Substitutions in a minibinder designed against a DUF306 domain-containing protein

The target was a DUF306 domain-containing protein.

Target sequence: MLRRSSSMRLVCAAALFASLGAGQALAQQKGSRAPQQGEVVVPKAQKVFPTDVQWTLASMNGKSFTSGERPSIMLDGQFRARGFGGCNNFSATAYPLQQQRFAVGPIASTKKACEKGVMDLEKAFLVAFRTAQVWDVKDGYLIIQSQHGELKFQRSI

Starting 84-residue binder: MDFFEVDDKELNEEDLKELRKLFKKLIRVLKKLAKKEGFPERIDLEEHINAMDKNPKEEKRFFKKANKDDLKYIIKQLEKELKE

Backbone model:
């Protein structure tokens, strides 16, 4: 088996070049001029991060929360996040990026001591939030994902 | 915890120089927003801005998540908030 031959001949990426140009390239060349002005272009629909909404954690890594004080977040239009981690209140800057990517700055939190199980949950939540990579809104949920965790939020009532 | 080191893509020196310039501009805009009166429910940004300003570790973490187009996008949104 020869790695060089597979990378040379069947770089299927070359064949996939045509599929890459199907809709994406056309939209990008004409409709994806979001930073440009002066042309009337129908932009490709992108979701907008739901700012000024309090989101309560419904599950973390597939584990549901049914009782107790749940973690929560709210992001404002100036990229300020505030919330509750399960024991402590916290704040951070958080940035919804293009293509629904996500970046979170340093987290500051209060220093209240709680039960070990609650503190362990808070730490897991804040690590997942701090390391967030992408966001989505689907079926009324806000979903934030990273390599080390998935946070699924529901709107607070 | 720094899991984002899994992606080992290197930025060339010109791109990194432009990213630093944009990051400094982002910090400057955030400082202006932190001083603007009349924003109800403002969270004090100064603590968070100070944690990011002149901090190479936070700068490096940010560049692994955001490219220069992202920084331009964020800055534009914040400058819009400054006008209002």
């Amino acid at each position: 088996m020869l790695r060089r031959s597979s990378s040379m001949r069947l770089v299927c990426a070359a064949a996939l070049f045509a599929s890459l140009g199907a809709g994406q390239a056309l939209a990008q060349q004409k409709g994806s001029r979001a930073p440009q002005q002066g042309e009337v272009v129908v932009p490709k629909a992108q979701k907008v991060f739901p700012t000024d909404v309090q989101w309560t954690l419904a599950s973390m890594n597939g584990k549901s929360f049914t009782s107790g004080e749940r973690p929560s977040i709210m992001l404002d239009g100036q990229f300020r996040a505030r919330g509750f981690g399960g024991c402590n209140n916290f704040s951070a800057t958080a940035y919804p990026l293009q293509q629904q990517r996500f970046a979170v700055g340093p987290i500051a939190s209060t220093k209240k001591a709680c039960e070990k199980g609650v503190m362990d949950l808070e730490k897991a939540f804040l690590v997942a939030f701090r390391t967030a990579q992408v966001w989505d809104v689907k079926d009324g949920y806000l979903i934030i994902q990273s390599q080390h965790g998935e946070l699924k939020f529901q709107r607070s009532i | 915890m720094d899991f984002f080191e899994v992606d080992d893509k290197e930025l060339n020196e010109e791109d990194l120089k432009e990213l630093r310039k944009l990051f400094k501009k982002l910090i400057r805009v955030l400082k202006k927003l932190a001083k603007k009166e009349g924003f109800p429910e403002r969270i004090d940004l100064e603590e968070h801005i100070n944690a990011m300003d002149k901090n190479p570790k936070e700068e490096k973490r940010f560049f692994k998540k955001a490219n220069k187009d992202d920084l331009k996008y964020i800055i534009k949104q914040l400058e819009k908030e400054l006008k209002e």

All structures and binding effects described here are model predictions, and experiments might show otherwise.

The first candidate, Asp70Trp, ranked far worse than the starting design. Asp70, in the binder's fourth helix, had formed a salt bridge with target Arg101, hydrogen-bonded to the backbone of Gln98 and rested against Leu97. With tryptophan there, the binder could not be placed reliably. A bulky, neutral ring cannot pair with arginine as a carboxylate does, which may explain the loss.

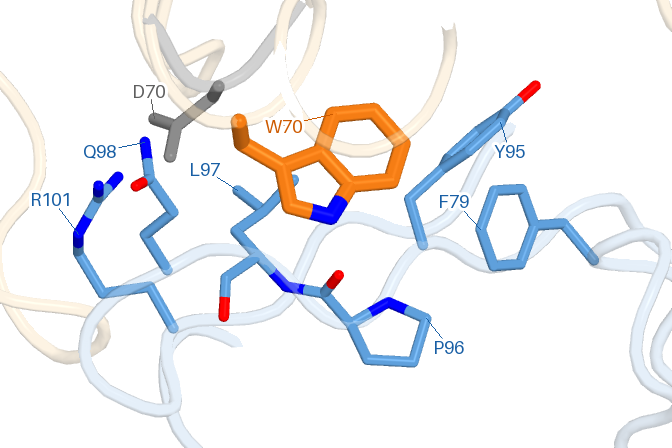
Asp70Trp laid onto the earlier pose near target Leu97, Gln98 and Arg101, with the old side chain gray, the new one orange and target residues blue. Each close-up shows one of several predicted models, with close polar atoms joined by dashes; a bond that most other predictions lack is treated as absent in the text.

Leu45Asp/Ile74Phe also ranked far worse, and its binding mode was uncertain. Leu45, in the binder's second helix, had lain against target Arg80, while Ile74, in the fourth, had touched target Phe79 and Tyr95. Aspartate removed a nonpolar surface and phenylalanine may have crowded the aromatic patch, but their effects could not be separated.

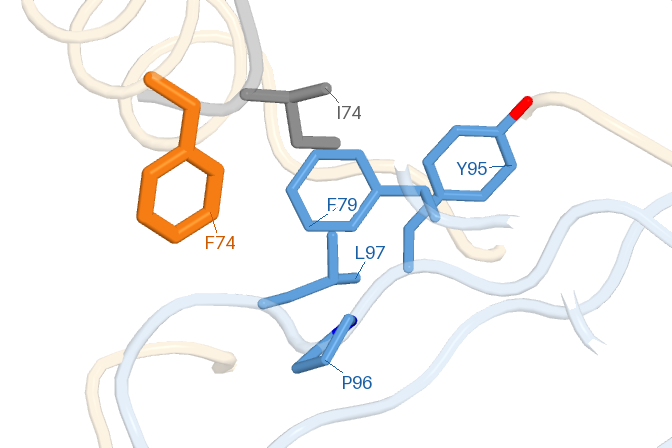
Ile74Phe overlaid on the earlier pose, with target Phe79, Tyr95, Pro96 and Leu97.

Glu58Tyr was predicted to bind far more weakly. From the binder's third helix, Glu58 had contacted target Pro106 and made a salt bridge with Arg130. No dependable complex emerged for the variant. Tyrosine could in principle cover a proline, so the missing negative charge or the added bulk was the likelier cause.

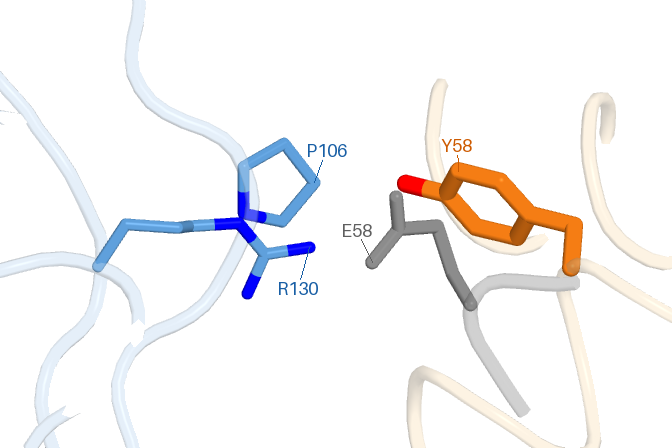
Glu58Tyr superimposed on the earlier pose beside target Pro106 and Arg130.

With Phe39Asn/Ala66Trp, the design ranked far worse and lacked a well-defined placement. Both binder positions lay in loops: Phe39 had no persistent contact with the target, whereas Ala66 sat against target Leu97. Tryptophan may have been too large for that spot, although losing the phenylalanine could also have disturbed the binder's own fold.

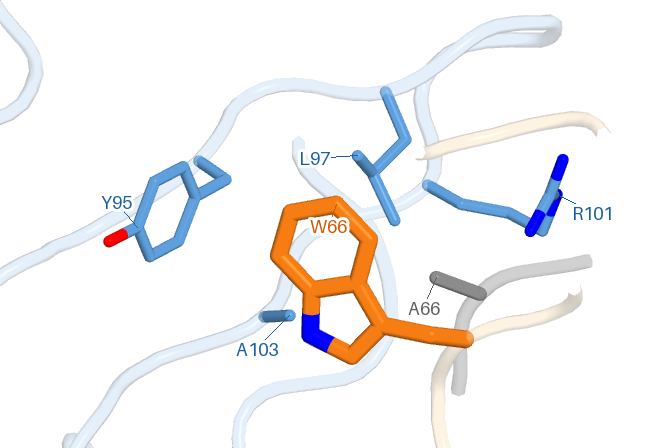
Ala66Trp with target Tyr95, Leu97, Arg101 and Ala103.

Lys65Arg ranked better and became the best design so far. In the binder's third helix, arginine kept the lysine's backbone hydrogen bond to target Arg101 and its contact with Ala103. It gave up hydrogen bonds to the target backbone at Thr131 and Ala132, and lay against Gln133 instead.

The binder also shifted. Its Leu30 reached target Gln78, its Arg42 formed a salt bridge with target Asp76, and its His48 gained a hydrogen bond to the backbone of target Pro106. Binder Ala66, Asp70 and Leu78 each lost an interaction. The gain may therefore have reflected the new seating as much as arginine's broader charged tip.

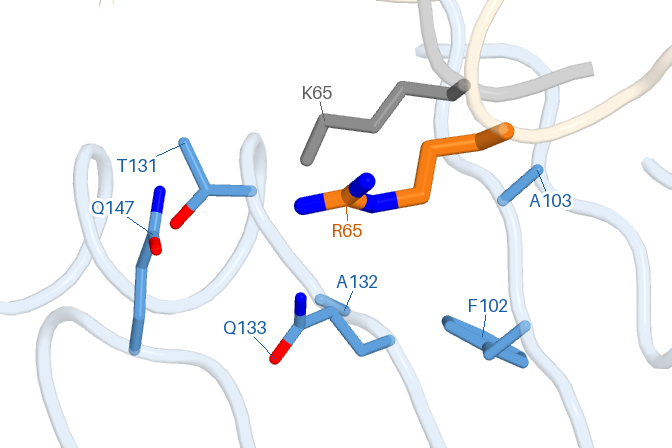
Lys65Arg, with the old binder laid onto the new pose, near target Ala103, Thr131, Ala132 and Gln133.

His48Asp/Ala51Ser, made on the Lys65Arg design, ranked far worse. In the binder's second helix, His48 had hydrogen-bonded to target Ser91 and the Pro106 backbone and touched Ala92, while Ala51 had leaned on target Pro106. The variant had no trustworthy docked structure. Added polarity may have suited this largely nonpolar surface poorly, though neither substitution could be blamed individually.

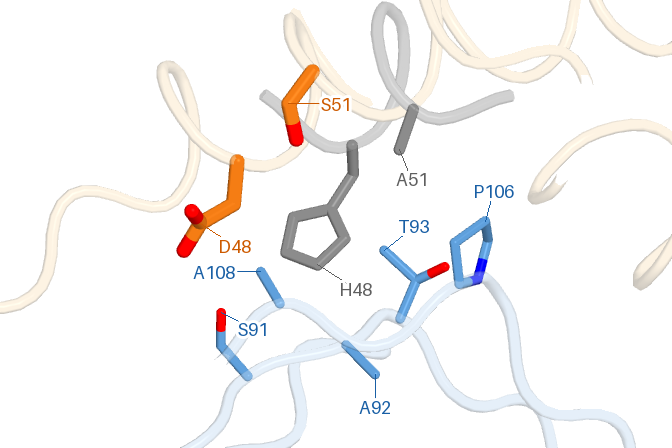
His48Asp/Ala51Ser overlaid on the earlier pose, with target Ser91, Ala92, Pro106 and Ala108.

His48Arg alone was likewise predicted to bind far more weakly, with its position on the target unresolved. Arginine can donate hydrogen bonds, as the histidine could, but it is longer and positively charged. The small target residues around Ser91 and Ala92 offered no acidic partner and perhaps too little room.

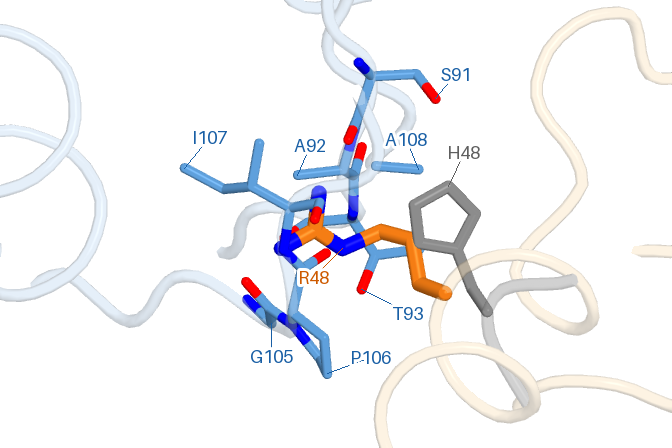
His48Arg placed on the earlier pose among target Ser91, Ala92, Thr93, Pro106 and Ala108.

Ile43Leu/Glu81Asp ranked about the same as the best design so far and was not kept. Ile43, in the binder's second helix, had touched target Arg80, Arg82 and Ser91, and Glu81, in the fourth, had formed a salt bridge with target Arg9. Neither replacement held a lasting contact, and the shifted binder also lost the bridge from its Arg42 to target Asp76. These interactions apparently contributed little.

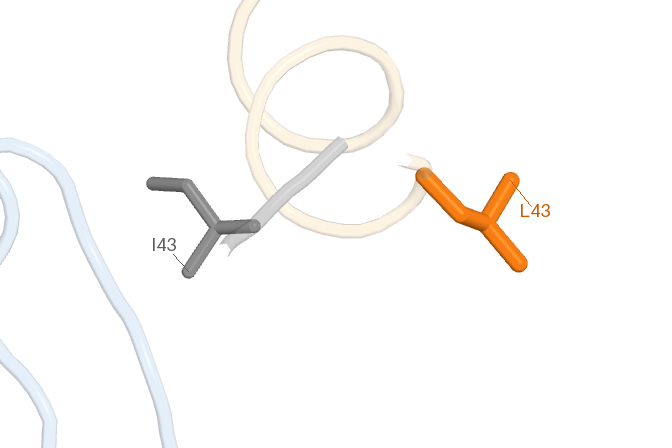
Ile43Leu, with the old binder laid onto the new pose and no target residue near enough to draw.

Met1Tyr/Asp70Trp ranked far worse, yielding no credible arrangement of the two chains. Binder Met1 had made no regular contact with the target, while Asp70 had still touched target Leu97 and paired with Arg101. Since Asp70Trp alone had been similarly damaging in the starting design, it was probably responsible here too.

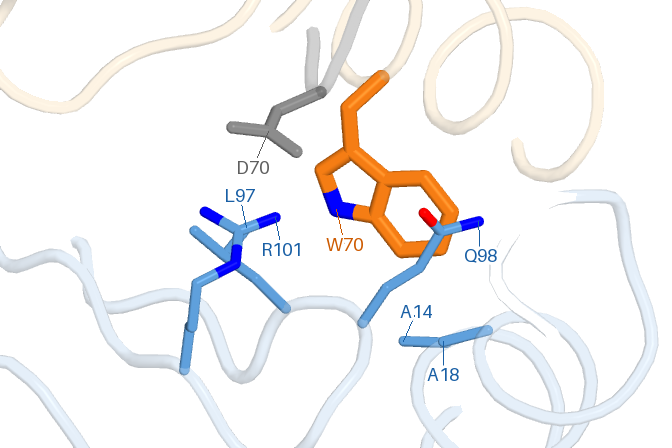
Asp70Trp on the earlier pose, with target Ala14, Ala18, Leu97, Gln98 and Arg101.

For His48Leu/Gln77Glu, predicted binding was far weaker and the docking uncertain. Leucine could not reproduce the histidine's hydrogen bonds to target Ser91 and Pro106, and its branched shape may have fitted poorly. Gln77, in the binder's fourth helix, had only grazed target Ala13. Position 48 was thus the stronger suspect, although an effect of the added charge could not be excluded.

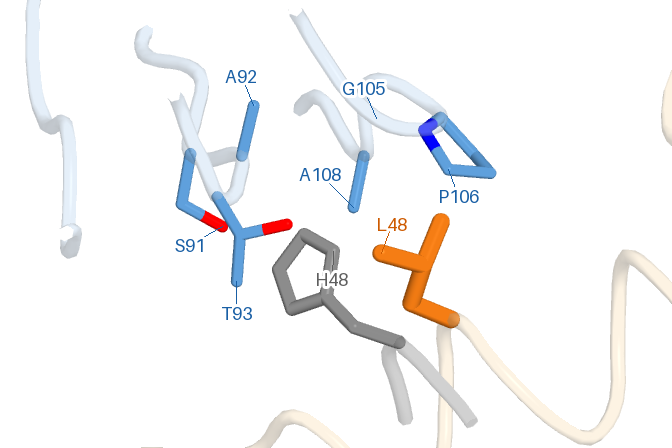
His48Leu superimposed on the earlier pose near target Ser91, Ala92, Thr93 and Pro106.

Val29Leu/His48Pro ranked far better, and both substitutions were carried forward. Position 29, in the binder's first helix, had no sustained target contact before or after. Pro48 gave up the histidine's hydrogen bonds and nestled against target Ala92 and Ala108. As the binder moved, its Leu30 left target Gln78 for Thr93, its Phe39 met target Arg80, and its Asp44 formed a backbone hydrogen bond with target Ser91. The links from binder Glu37 to target Gln78 and from binder Arg42 to target Asp76 disappeared.

Histidine's hydrogen bonds were evidently dispensable. A compact, uncharged ring may have suited this surface better than aspartate, arginine or leucine, and proline may also have reshaped the helix. However, Leu29 could have helped from within the binder, so the credit belonged to the pair.

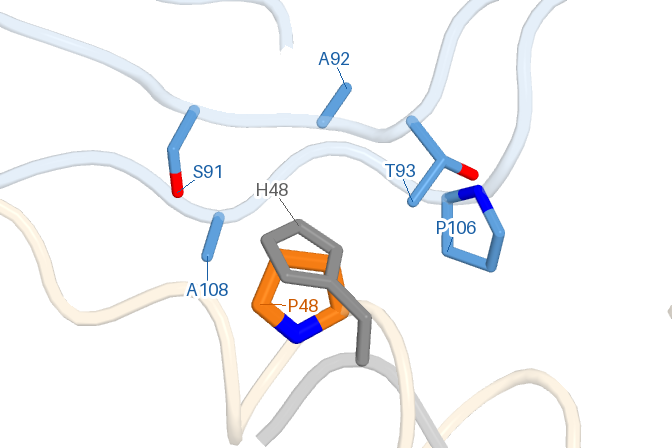
His48Pro with target Ser91, Ala92, Thr93, Pro106 and Ala108.

Ala66Trp, now made alone, ranked far worse than the new best design. The binder's alanine had only brushed target Leu97, yet with tryptophan no convincing complex was obtained. This suggested that the loop position had little room for bulk, and that tryptophan could have accounted for the earlier Phe39Asn/Ala66Trp result.

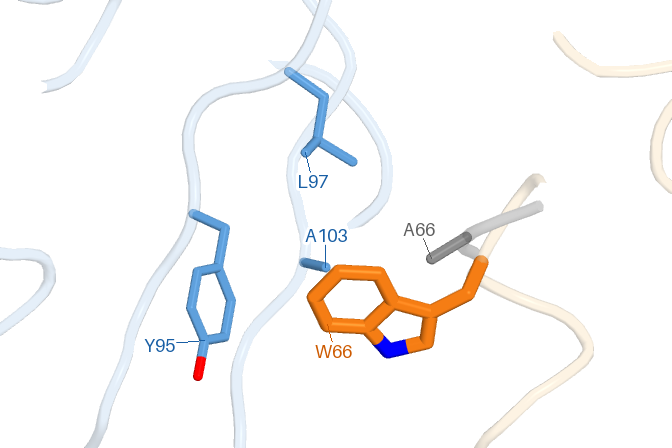
Ala66Trp beside target Tyr95, Leu97 and Ala103.

Phe39Asp/Ile43Gly left the ranking essentially unchanged and was set aside. Binder Phe39 had rested on target Arg80, which the aspartate scarcely reached despite its complementary charge. Glycine lost the contacts of binder Ile43 with target Asn89, Phe90 and Ser91. Unless the two effects cancelled, neither large side chain mattered much.

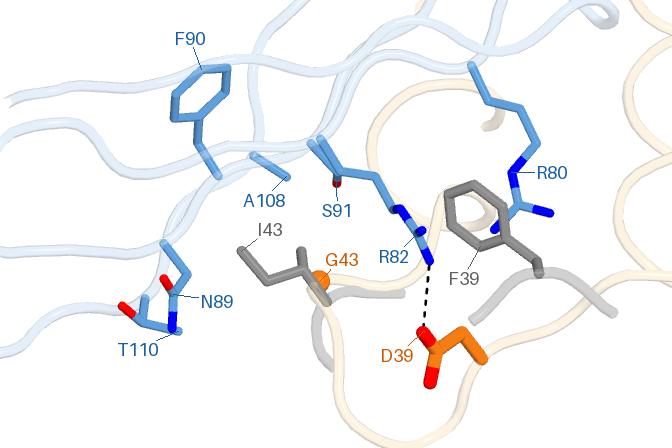
Ile43Gly/Phe39Asp with target Arg80, Arg82, Asn89, Phe90 and Ser91.

Phe3Lys/Ala66Leu was predicted to bind far more weakly. In the binder's N-terminal loop, Phe3 had skimmed target Gln133 and Gln147, and lysine made equally faint contact with Val134 and Gln145. Binder Leu66 pressed against target Tyr95 and Leu97. The pose changed, bringing binder Phe4 onto target Gln133, Gln145 and Ser146, but separating binder Leu30, Asp44 and Leu45 from target Thr93, Ser91 and Arg80, respectively. A larger residue at 66 may have levered the binder away from those strands, although Lys3 could have contributed.

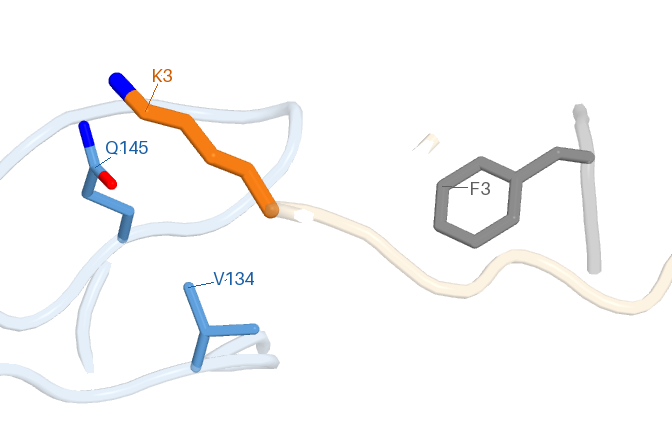
Phe3Lys, with the old binder laid onto the new pose, near target Val134 and Gln145.

Val6Ala/Asp44Glu ranked better and replaced the best design so far. Binder position 6, in a loop, had no stable target contact with either side chain. Glu44, in the second helix, retained the aspartate's backbone hydrogen bond with target Ser91. The binder shifted, losing the contacts of its Phe39 with target Arg80 and its Ile43 with target Ser91. The contacts did not explain the gain; glutamate's greater preference for helices was one possibility, but neither substitution was tested alone.

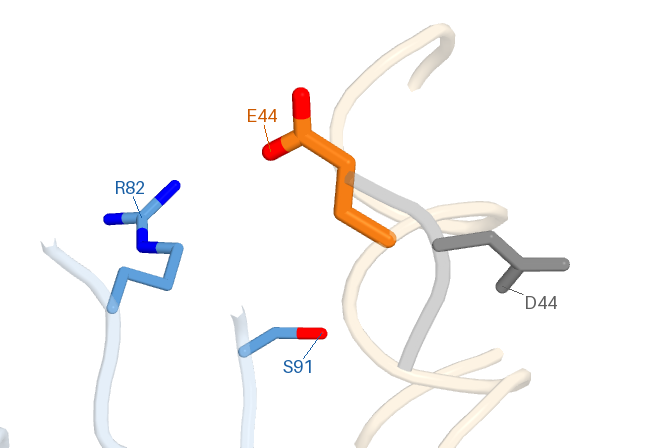
Asp44Glu with target Arg82 and Ser91.

Asn50Glu ranked worse and was not adopted. Neither side chain at this position in the binder's second helix engaged the target consistently. Elsewhere, binder Arg61 gained a hydrogen bond to the backbone of target Arg130, and binder Met52 lost contact with target Thr93. Any effect of the new charge was presumably indirect.

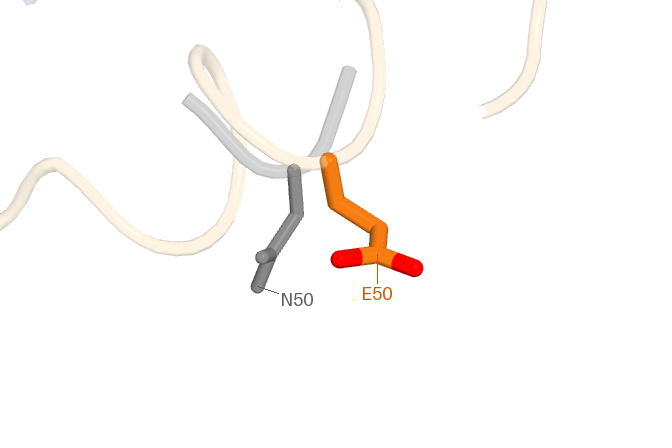
Asn50Glu, with no target residue close enough to be drawn.

The best design overall carried Val6Ala/Val29Leu/Asp44Glu/His48Pro/Lys65Arg. It ranked far better than the starting design, and its interface was predicted with confidence.

Final binder sequence: MDFFEADDKELNEEDLKELRKLFKKLIRLLKKLAKKEGFPERIELEEPINAMDKNPKEEKRFFKRANKDDLKYIIKQLEKELKE

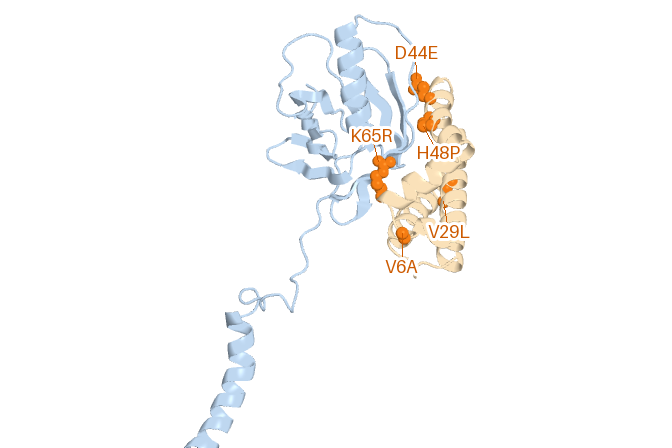
The whole final complex, with the target pale blue, the binder pale orange and side chains that differ from the start as orange spheres.

The predictions favored a binder that covered the target's exposed strands with nonpolar side chains and met its arginines with acidic ones. Binder Glu58 paired with target Arg130, and binder Asp70 with target Arg101; an aromatic replacement at either position ranked far worse. Binder Glu37 added a salt bridge to target Arg80, though its importance was untested. Position 65 favored arginine over lysine, next to target Ala103.

The modelled nonpolar contacts placed binder Leu26, Phe62 and Ile74 on target Tyr95, binder Ile74 and Leu78 on target Phe79, binder Ala51 and Met52 on target Pro106, and binder Leu45 on target Arg80 and Arg82. Against target Ser91 and Ala92, the favored arrangement was a compact proline at binder position 48, introduced with Leu29, and a backbone hydrogen bond from Glu44, introduced with Ala6.

The predictions argued against enlarging binder Ala66, placing arginine at 48 or adding a negative charge at 50. Aspartate or leucine at 48, serine at 51, aspartate at 45 and phenylalanine at 74 were also disfavored, though only as members of pairs. Binder positions 39, 43 and 81 appeared tolerant, and preserving their contacts mattered less than keeping the salt bridges at 58 and 70 and a close fit over the strands.